User: The target is a P22 tail accessory factor family protein from Burkholderia.

Target sequence: MPTTQTTPKKLITRALKRANVLGVGQTASPEDVNDAFDEMVSMLAEWQTDRYLVYQTVDVVAMSTGKQSYTIGPGCDFNIARPERIEQAFARQLATGAQSAIDYPLDPLFAREDYDRIRLKNLSSWPQLIYYDRGFPTGNVFIWPIPNNSFELHLTLMQQLQTFTNPAEAFNMPPIYQRTIEYNLTVLLYPMYGLPPDQVVIATAKKLLNRLRGTNAEIPRLDIGGGIGGVPNIYNPYGGGGF

Starting minibinder sequence: SKKIIKKLIKRLRKLIKKIKKAIDEIDDYSIDEANDIRYKLYRQKNRLLIELIKNIDDDTDEDDLKKYLKLDKEFNEYYEEFSQKLFEAEKKEQ

This is the structural model for those sequences.
Amino acid sequence: MPTTQTTPKKLITRALKRANVLGVGQTASPEDVNDAFDEMVSMLAEWQTDRYLVYQTVDVVAMSTGKQSYTIGPGCDFNIARPERIEQAFARQLATGAQSAIDYPLDPLFAREDYDRIRLKNLSSWPQLIYYDRGFPTGNVFIWPIPNNSFELHLTLMQQLQTFTNPAEAFNMPPIYQRTIEYNLTVLLYPMYGLPPDQVVIATAKKLLNRLRGTNAEIPRLDIGGGIGGVPNIYNPYGGGGF
Amino acid sequence: SKKIIKKLIKRLRKLIKKIKKAIDEIDDYSIDEANDIRYKLYRQKNRLLIELIKNIDDDTDEDDLKKYLKLDKEFNEYYEEFSQKLFEAEKKEQ
């Protein structure tokens, strides 16, 4: 049987109990749920600002098809929500016979004018550079040179955290994000209800949030293609962030 | 930008020598160390390629650009060789 996922209503109920707003055997009133829900939404929006840089990272793969550019968005070449940034990318040359798969890091171009300066745009060779143009309603991913073989184009995306319109939606986040949300919401509930804060909860909330910020900032370990792992995050020398 | 491409060619030739030396010395490193060297050299090669692209203008000598791209292809061939040797070494430890 699949495990039932948490909803904002369930998470809010636990946060209200942790803050001592709800007593034993009590259920949250609709007003308490709505107020806490509005606070949770505001908190998540704040986490995605430059001050916190808490984003959800997601991996996506598409096969190269002999093109300069690929679309990213629902129903596109990379069929996934359009990302804010790409954290890292590599092209995987598939294993053939006795030869192992080889990963070729794709280094970013940050400005359109750098991509436009490439004189030999039709050059077919190993893919080496990537340029992401966020565009609207879909993004465009440019790969240069044009991949000369079938490569798996692997992107690690930085997407906005899940947005919620009601407390009954299922979370689409890993459990560590849910726990971090629960504790940090609890901390915000104390002043909303005029309650004395629990210092253990505050410390735990801070540690959990810092762990999420640190995960986005960490450089992945170097990997060897074909079974040793992926490529490092070569895009951001200061930690988290993308292009 | 006129002389910068010739300097980038010289630096790329040095990187080609470095990856060739790293391949020859692969057994002197652990698997993780060799993998770090492999990716470090590849990143250095791609940083040069980005610098080349940023310095292309209307006065850029096409022969120098083609020479650079030929050397870039040569580096990628050594990168492939390094990757396969490193994978074989990993298989032996497994």
């Amino acid at each position: 049987m699949p495990t039932t996922q948490t909803t904002p209503k369930k998470l809010i109920t636990r946060a209200l109990k942790r803050a001592n707003v709800l007593g034993v055997g009590q259920t949250a009133s609709p007003e308490d749920v709505n107020d806490a829900f509005d606070e949770m939404v505001s908190m998540l929006a704040e986490w995605q600002t430059d001050r916190y840089l808490v984003y959800q990272t997601v991996d996506v793969v598409a096969m190269s098809t002999g093109k300069q550019s690929y679309t990213i968005g629902p129903g596109c070449d990379f069929n996934i929500a359009r990302p804010e940034r790409i954290e890292q990318a590599f092209a995987r040359q598939l294993a053939t016979g006795a030869q192992s798969a080889i990963d070729y890091p794709l280094d970013p171009l940050f400005a359109r004018e750098d991509y436009d300066r490439i004189r030999l745009k039709n050059l077919s060779s190993w893919p080496q550079l990537i340029y992401y143009d966020r565009g609207f309603p879909t993004g465009n991913v440019f790969i240069w040179p044009i991949p000369n073989n079938s490569f798996e184009l692997h992107l690690t995306l930085m997407q906005q955290l899940q947005t919620f319109t009601n407390p009954a939606e299922a979370f689409n986040m890993p459990p560590i994000y849910q726990r971090t949300i629960e504790y940090n919401l609890t901390v915000l509930l104390y002043p909303m209800y005029g309650l004395p804060p629990d210092q253990v909860v505050i410390a735990t909330a801070k540690k959990l949030l810092n762990r999420l910020r640190g995960t986005n900032a960490e450089i992945p370990r170097l990997d060897i293609g074909g079974g040793i792992g992926g490529v490092p995050n070569i895009y951001n020398p200061y930690g988290g962030g993308g292009f | 930008s006129k002389k910068i491409i010739k300097k980038l060619i010289k630096r790329l030739r040095k990187l080609i020598k470095k990856i060739k030396k790293a391949i020859d010395e692969i057994d002197d490193y652990s698997i993780d160390e060799a993998n770090d060297i492999r990716y470090k050299l590849y990143r250095q090669k791609n940083r040069l390629l980005i610098e080349l692209i940023k310095n292309i203008d209307d006065d850029t000598d096409e022969d120098d650009l083609k020479k650079y791209l030929k050397l870039d292809k040569e580096f990628n061939e050594y990168y492939e060789e390094f990757s396969q040797k490193l994978f074989e070494a990993e298989k032996k430890e497994q």

Advisor: All structures and changes in binding described here are computed predictions, not measurements.

User: What does K to L at position 54 of the binder do?

Advisor: It is predicted to impair binding. K54, on helix 2, lies against the target's D114. Leucine keeps that contact and reaches the target's R117, adding a hydrogen bond through the backbone. Nearby, a salt bridge to the target's R119 passes from binder E62 to D58, and binder L49 leaves the target's L129. An acidic neighbour like D114 probably suits lysine better than a hydrocarbon.

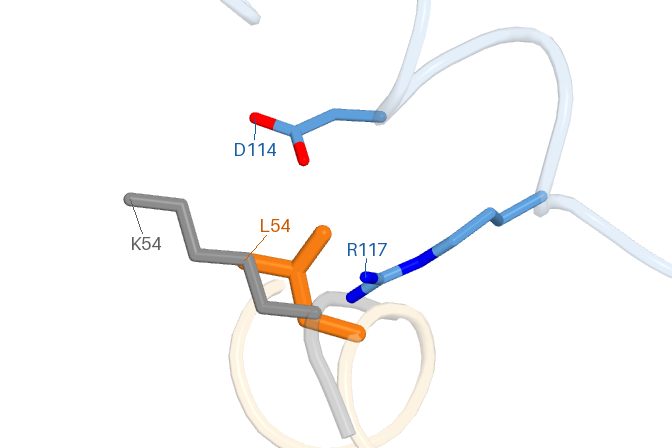
K to L at position 54 beside target D114 and R117, with the old side chain gray, the new one orange and the target's residues blue. Each close-up shows one of several predicted models, with close polar atoms joined by dashes; the text goes by what most predictions agree on, which may be fewer bonds.

User: And R to D at position 43?

Advisor: Predicted binding is reduced. R43, on helix 2, rests on the target's I234. Aspartate gives up that contact and puts a negative charge near the target's D107. Repulsion plausibly outweighs the new contacts that binder Y42 and L69 make.

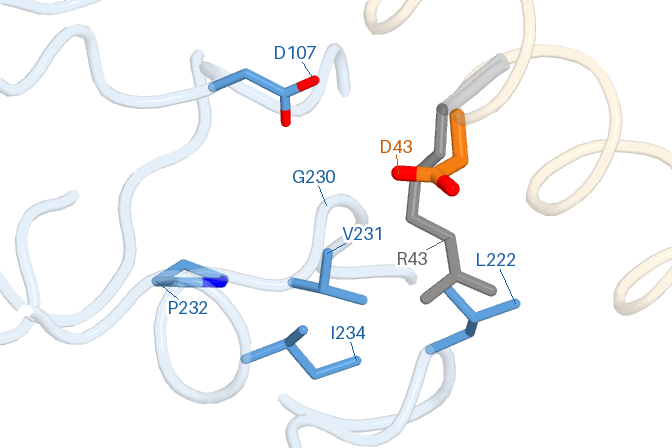
R to D at position 43, with target residues including D107 and I234.

User: How about D to Q at position 28?

Advisor: Predicted binding is essentially unchanged, so the starting design remains the incumbent. Neither side chain at this helix 1 position touches the target consistently, which is probably why the charge matters little.

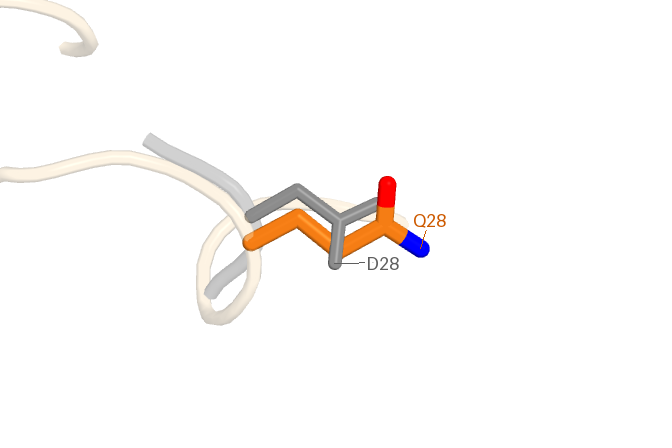
D to Q at position 28, with no target residue near enough to draw.

User: What if K to L at position 54 is combined with F to Y at position 87?

Advisor: This mutant is a much poorer predicted binder. L54 again meets the target's D114 and R117. F87, on helix 3, lies against the target's S100 and G226, whereas tyrosine keeps only S100. The binder shifts, and its D57 loses a backbone hydrogen bond to the target's R119. Since the leucine alone costs less, the added hydroxyl seems to fit badly, at least in this pairing.

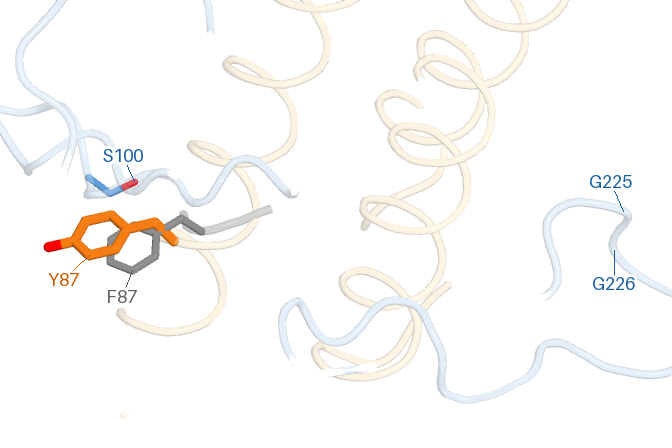
F to Y at position 87, with target S100, G225 and G226.

User: What about Y to S at position 39 with I to N at position 50?

Advisor: Predicted binding is sharply reduced, and no reliable bound arrangement emerges. In the incumbent, these helix 2 residues cover nonpolar parts of the target: Y39 meets P105, V231 and P232, and I50 meets L109 and L129. Small polar replacements would cover them poorly, though the effects of the two mutations cannot be separated.

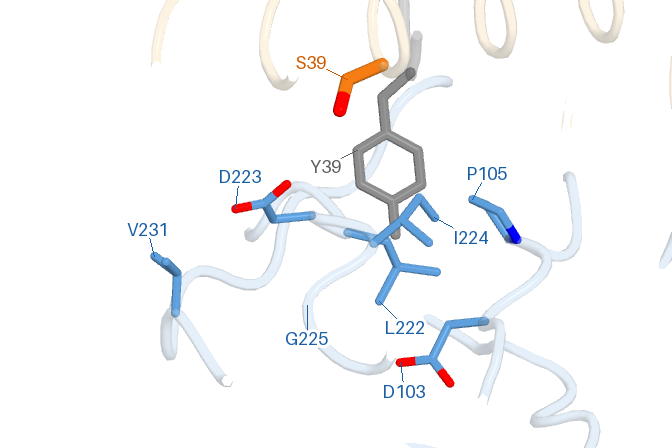
Y to S at position 39, with target residues including P105 and V231.

User: How does E to R at position 80 fare?

Advisor: It is predicted to impair binding. Both side chains touch the target's I102 from helix 3, but with arginine the binder repositions, and its Q84 leaves I102 and hydrogen-bonds to the backbone of the target's A98. The longer, oppositely charged residue may disturb how this helix sits.

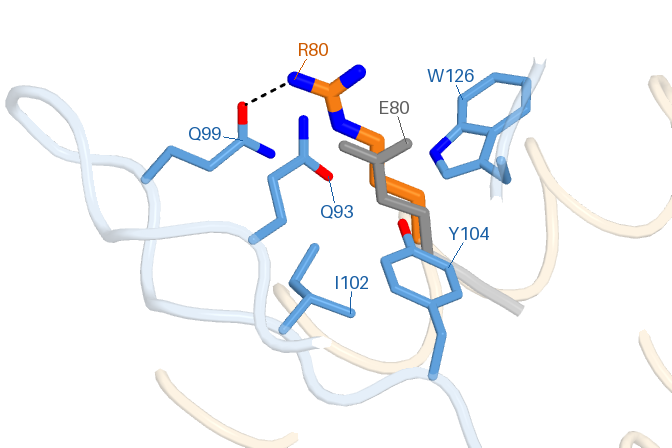
E to R at position 80, with target Q93, Q99, I102, Y104 and W126.

User: And D to Y at position 36 with R to Y at position 43?

Advisor: The pair is predicted to impair binding severely. Position 36, on helix 2, has no lasting target contact either way. Y43 trades the target's I234 for I224 and Y238, and binder Q84 again leaves the target's I102. Like aspartate, tyrosine removes a positive charge near the target's D107, which may contribute, but the mutation at 36 could share the blame.

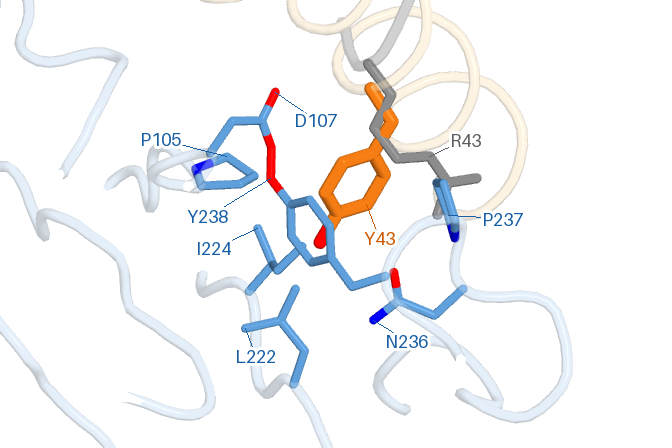
R to Y at position 43, with target residues including D107, I224 and Y238.

User: What happens with S to N at position 83?

Advisor: The result is a poorer predicted binder. S83, on helix 3, sits against the target's I102. Asparagine keeps that contact and hydrogen-bonds to the target's S100 and the backbone of A101, while binder E80 gains bonds to the target's Y104 and W126. Yet binder Q84 loses I102. The site may be too tight for a larger residue, even one that adds hydrogen bonds.

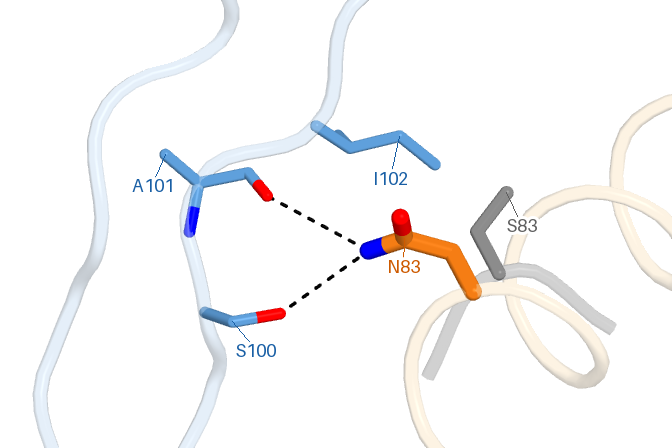
S to N at position 83, with target S100, A101 and I102.

User: How about K to L at position 45 with F to H at position 87?

Advisor: Predicted binding is greatly reduced, with no dependable placement of the binder. Leucine cannot make the hydrogen bond from K45, on helix 2, to the target's Q128. Histidine puts a smaller, more polar ring where F87 meets the target's S100 and G226. Either change, or both, could be responsible.

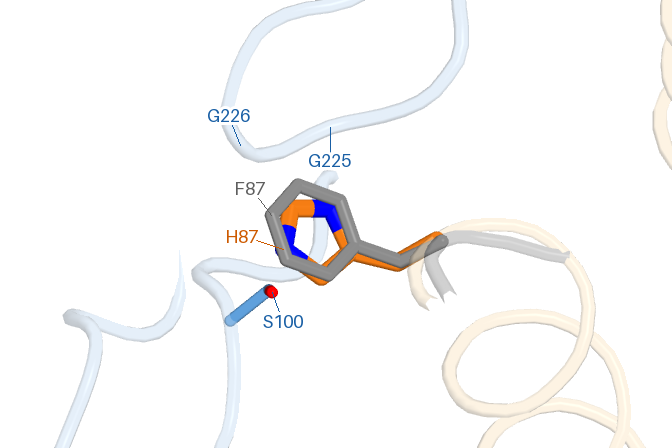
F to H at position 87, overlaid on the incumbent's pose, with target S100, G225 and G226.

User: And T to Q at position 60 with E to M at position 90?

Advisor: Predicted binding stays about the same, and the incumbent is kept. T60, in a loop, has a backbone hydrogen bond with the target's R119, and E90, on helix 3, touches the target's I228. Neither replacement holds a steady contact, suggesting that these peripheral interactions are dispensable.

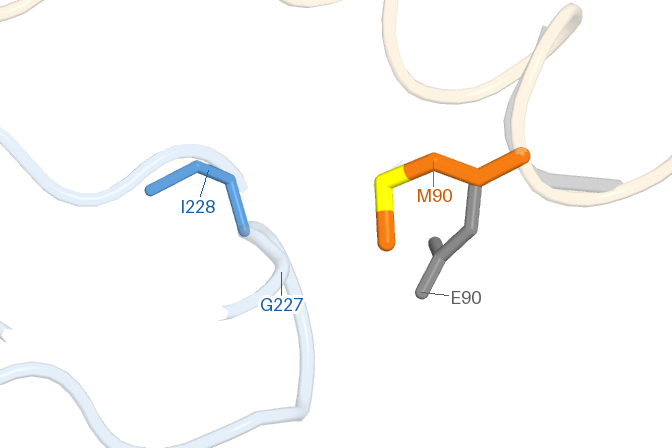
E to M at position 90, with target G227 and I228.

User: What does D to E at position 32 do?

Advisor: It is predicted to improve binding, and this mutant becomes the incumbent. Neither residue at this helix 2 position stays in contact with the target. Elsewhere, binder Y42 gains a hydrogen bond to the backbone of the target's P105, and binder Q84 gains contact with the target's S100. Glutamate generally favors helices more than aspartate does, so the effect may be indirect; no contact at position 32 explains it.

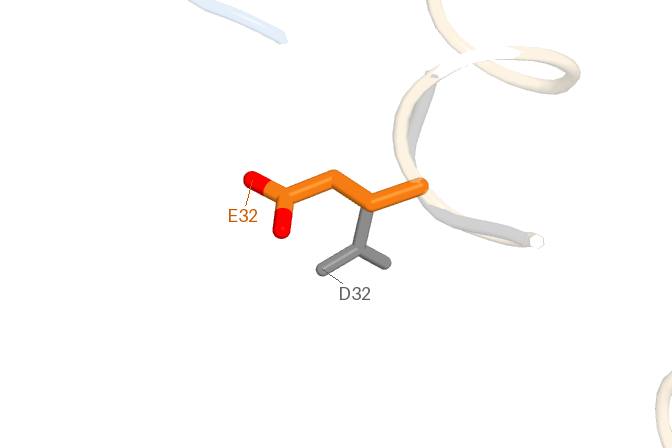
D to E at position 32, with the old binder overlaid on the new pose and no target residue near enough to draw.

User: With E32 in place, what about R to L at position 38 with E to D at position 80?

Advisor: Predicted binding is reduced. In the incumbent, R38 on helix 2 hydrogen-bonds to the backbone of the target's I234, which leucine only grazes. D80 still touches the target's I102, but binder K54 loses a salt bridge to the target's D114, and binder Q84 leaves the target's S100. The missing arginine bond and the shorter acid are both plausible causes.

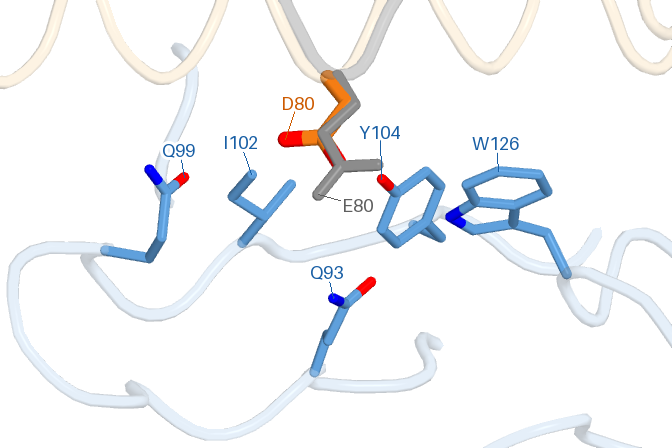
E to D at position 80, with target Q93, Q99, I102, Y104 and W126.

User: How does D to N at position 72 with Q to Y at position 84 fare?

Advisor: This mutant is a better predicted binder and takes over as the incumbent. Both positions are on helix 3. N72 keeps the hydrogen bond to the target's Q128 without carrying a charge. Y84 retains contact with the target's Q99 and I102, and swaps a bond to the S100 backbone for bonds to Q93 and Q99. Binder N76 also bonds to Q128, and binder N46 replaces Y42 in bonding to the target's P105 backbone. This mutant alone cannot show which mutation helps.

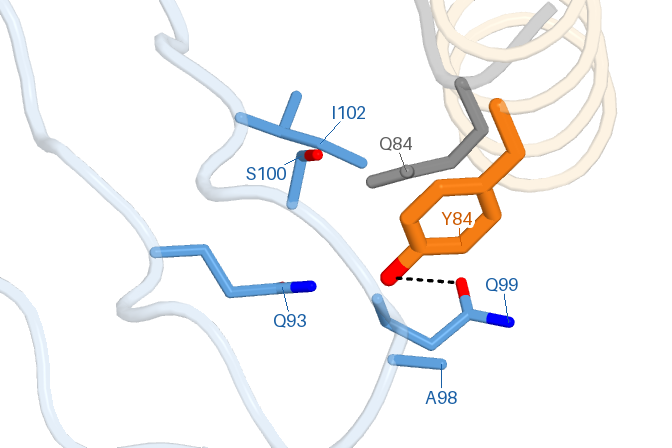
Q to Y at position 84, with target Q93, A98, Q99, S100 and I102.

User: Building on that, what about I to A at position 53 with N to F at position 76?

Advisor: Together they are predicted to impair binding. A53, on helix 2, still touches the target's I118 and W144, but with less bulk than isoleucine. F76, on helix 3, lies against the target's Y104, W126 and Q128, but cannot keep asparagine's hydrogen bond to Q128. The binder moves, and its L49 and I50 lose the target's L129 and L109, respectively. The pair seems to loosen the hydrophobic core of the interface.

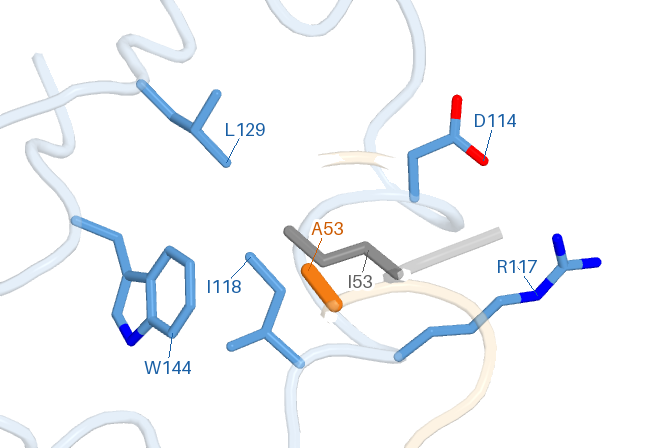
I to A at position 53, with target D114, R117, I118, L129 and W144.

User: And Y to Q at position 84?

Advisor: Predicted binding is about level, so the incumbent keeps Y84. Glutamine still touches the target's Q99 and regains the bond to the S100 backbone, but gives up tyrosine's side-chain hydrogen bonds and its contact with I102. Since this reversal costs little, the earlier gain probably comes mainly from N72. A neutral amide may suit the partly enclosed surroundings of the target's Q128 better than an acid.

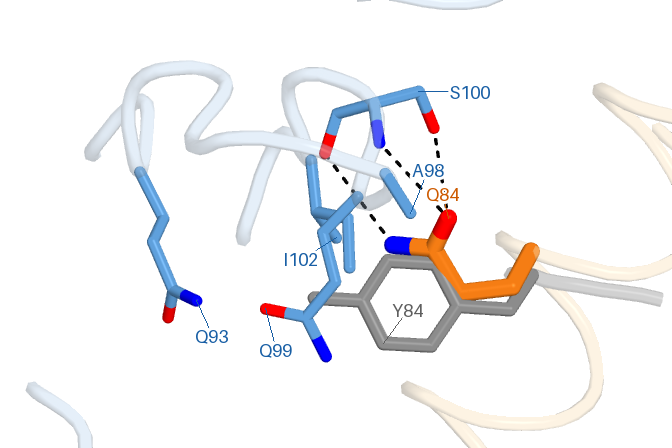
Y to Q at position 84, with target Q93, A98, Q99, S100 and I102.

User: What about S to L at position 83?

Advisor: Predicted binding is drastically reduced, and the binder has no trustworthy position on the target. Serine fits against the target's I102, where leucine needs much more room. As with asparagine, crowding is the likely explanation.

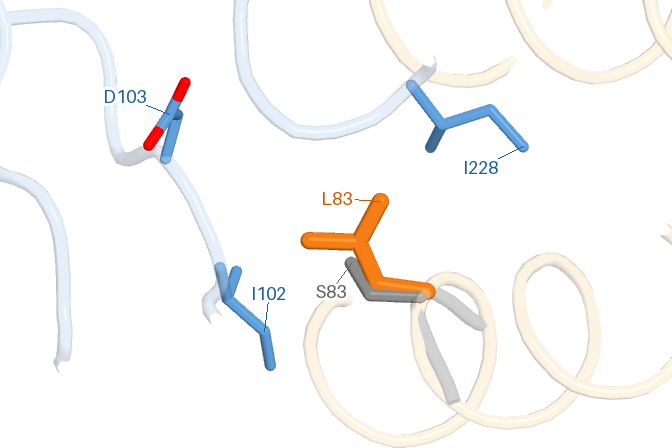
S to L at position 83, overlaid on the incumbent's pose, with target I102, D103 and I228.

User: Which design is best overall, and what does this target want from a binder?

Advisor: The best carries D to E at position 32, D to N at position 72 and Q to Y at position 84. It is a better predicted binder than the start, with a confidently modelled interface.

Its sequence is: SKKIIKKLIKRLRKLIKKIKKAIDEIDDYSIEEANDIRYKLYRQKNRLLIELIKNIDDDTDEDDLKKYLKLNKEFNEYYEEFSYKLFEAEKKEQ

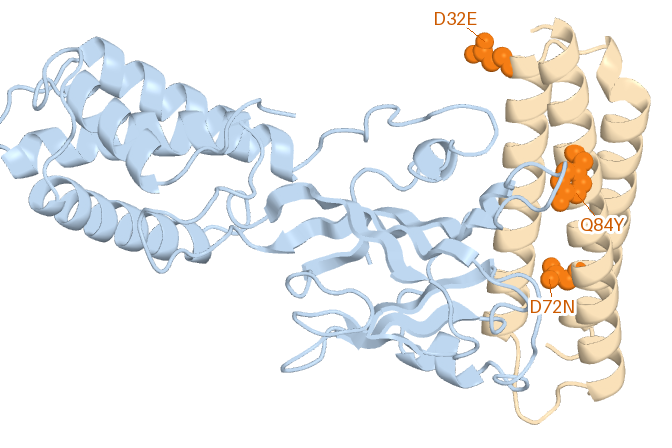
The whole final complex, with the target pale blue, the binder pale orange and the side chains that differ from the start as orange spheres.

The predictions favor an interface carried by helices 2 and 3. Binder L49, I50 and I53 supply hydrophobic bulk against the target's L109, I118, L129 and W144, while binder Y39, Y42, Y79 and F87 lay aromatic rings along the target's stretch from S100 to P105. Around the target's Q128, the favored arrangement is a hydrogen-bonding network of binder K45, N46, N72 and N76. Several of these preferences rest on paired mutations or on contacts alone.

Charges are best kept complementary, with binder K54 by the target's D114, R43 near its D107 and E62 by its R119. Glutamate is favored at binder positions 32 and 80, and a small serine at 83, whereas 28, 60, 84 and 90 tolerate the changes tried. The predictions argue against an acid at 43, leucine at 54, arginine at 80, extra bulk at 83 and, less certainly, a more polar ring at 87.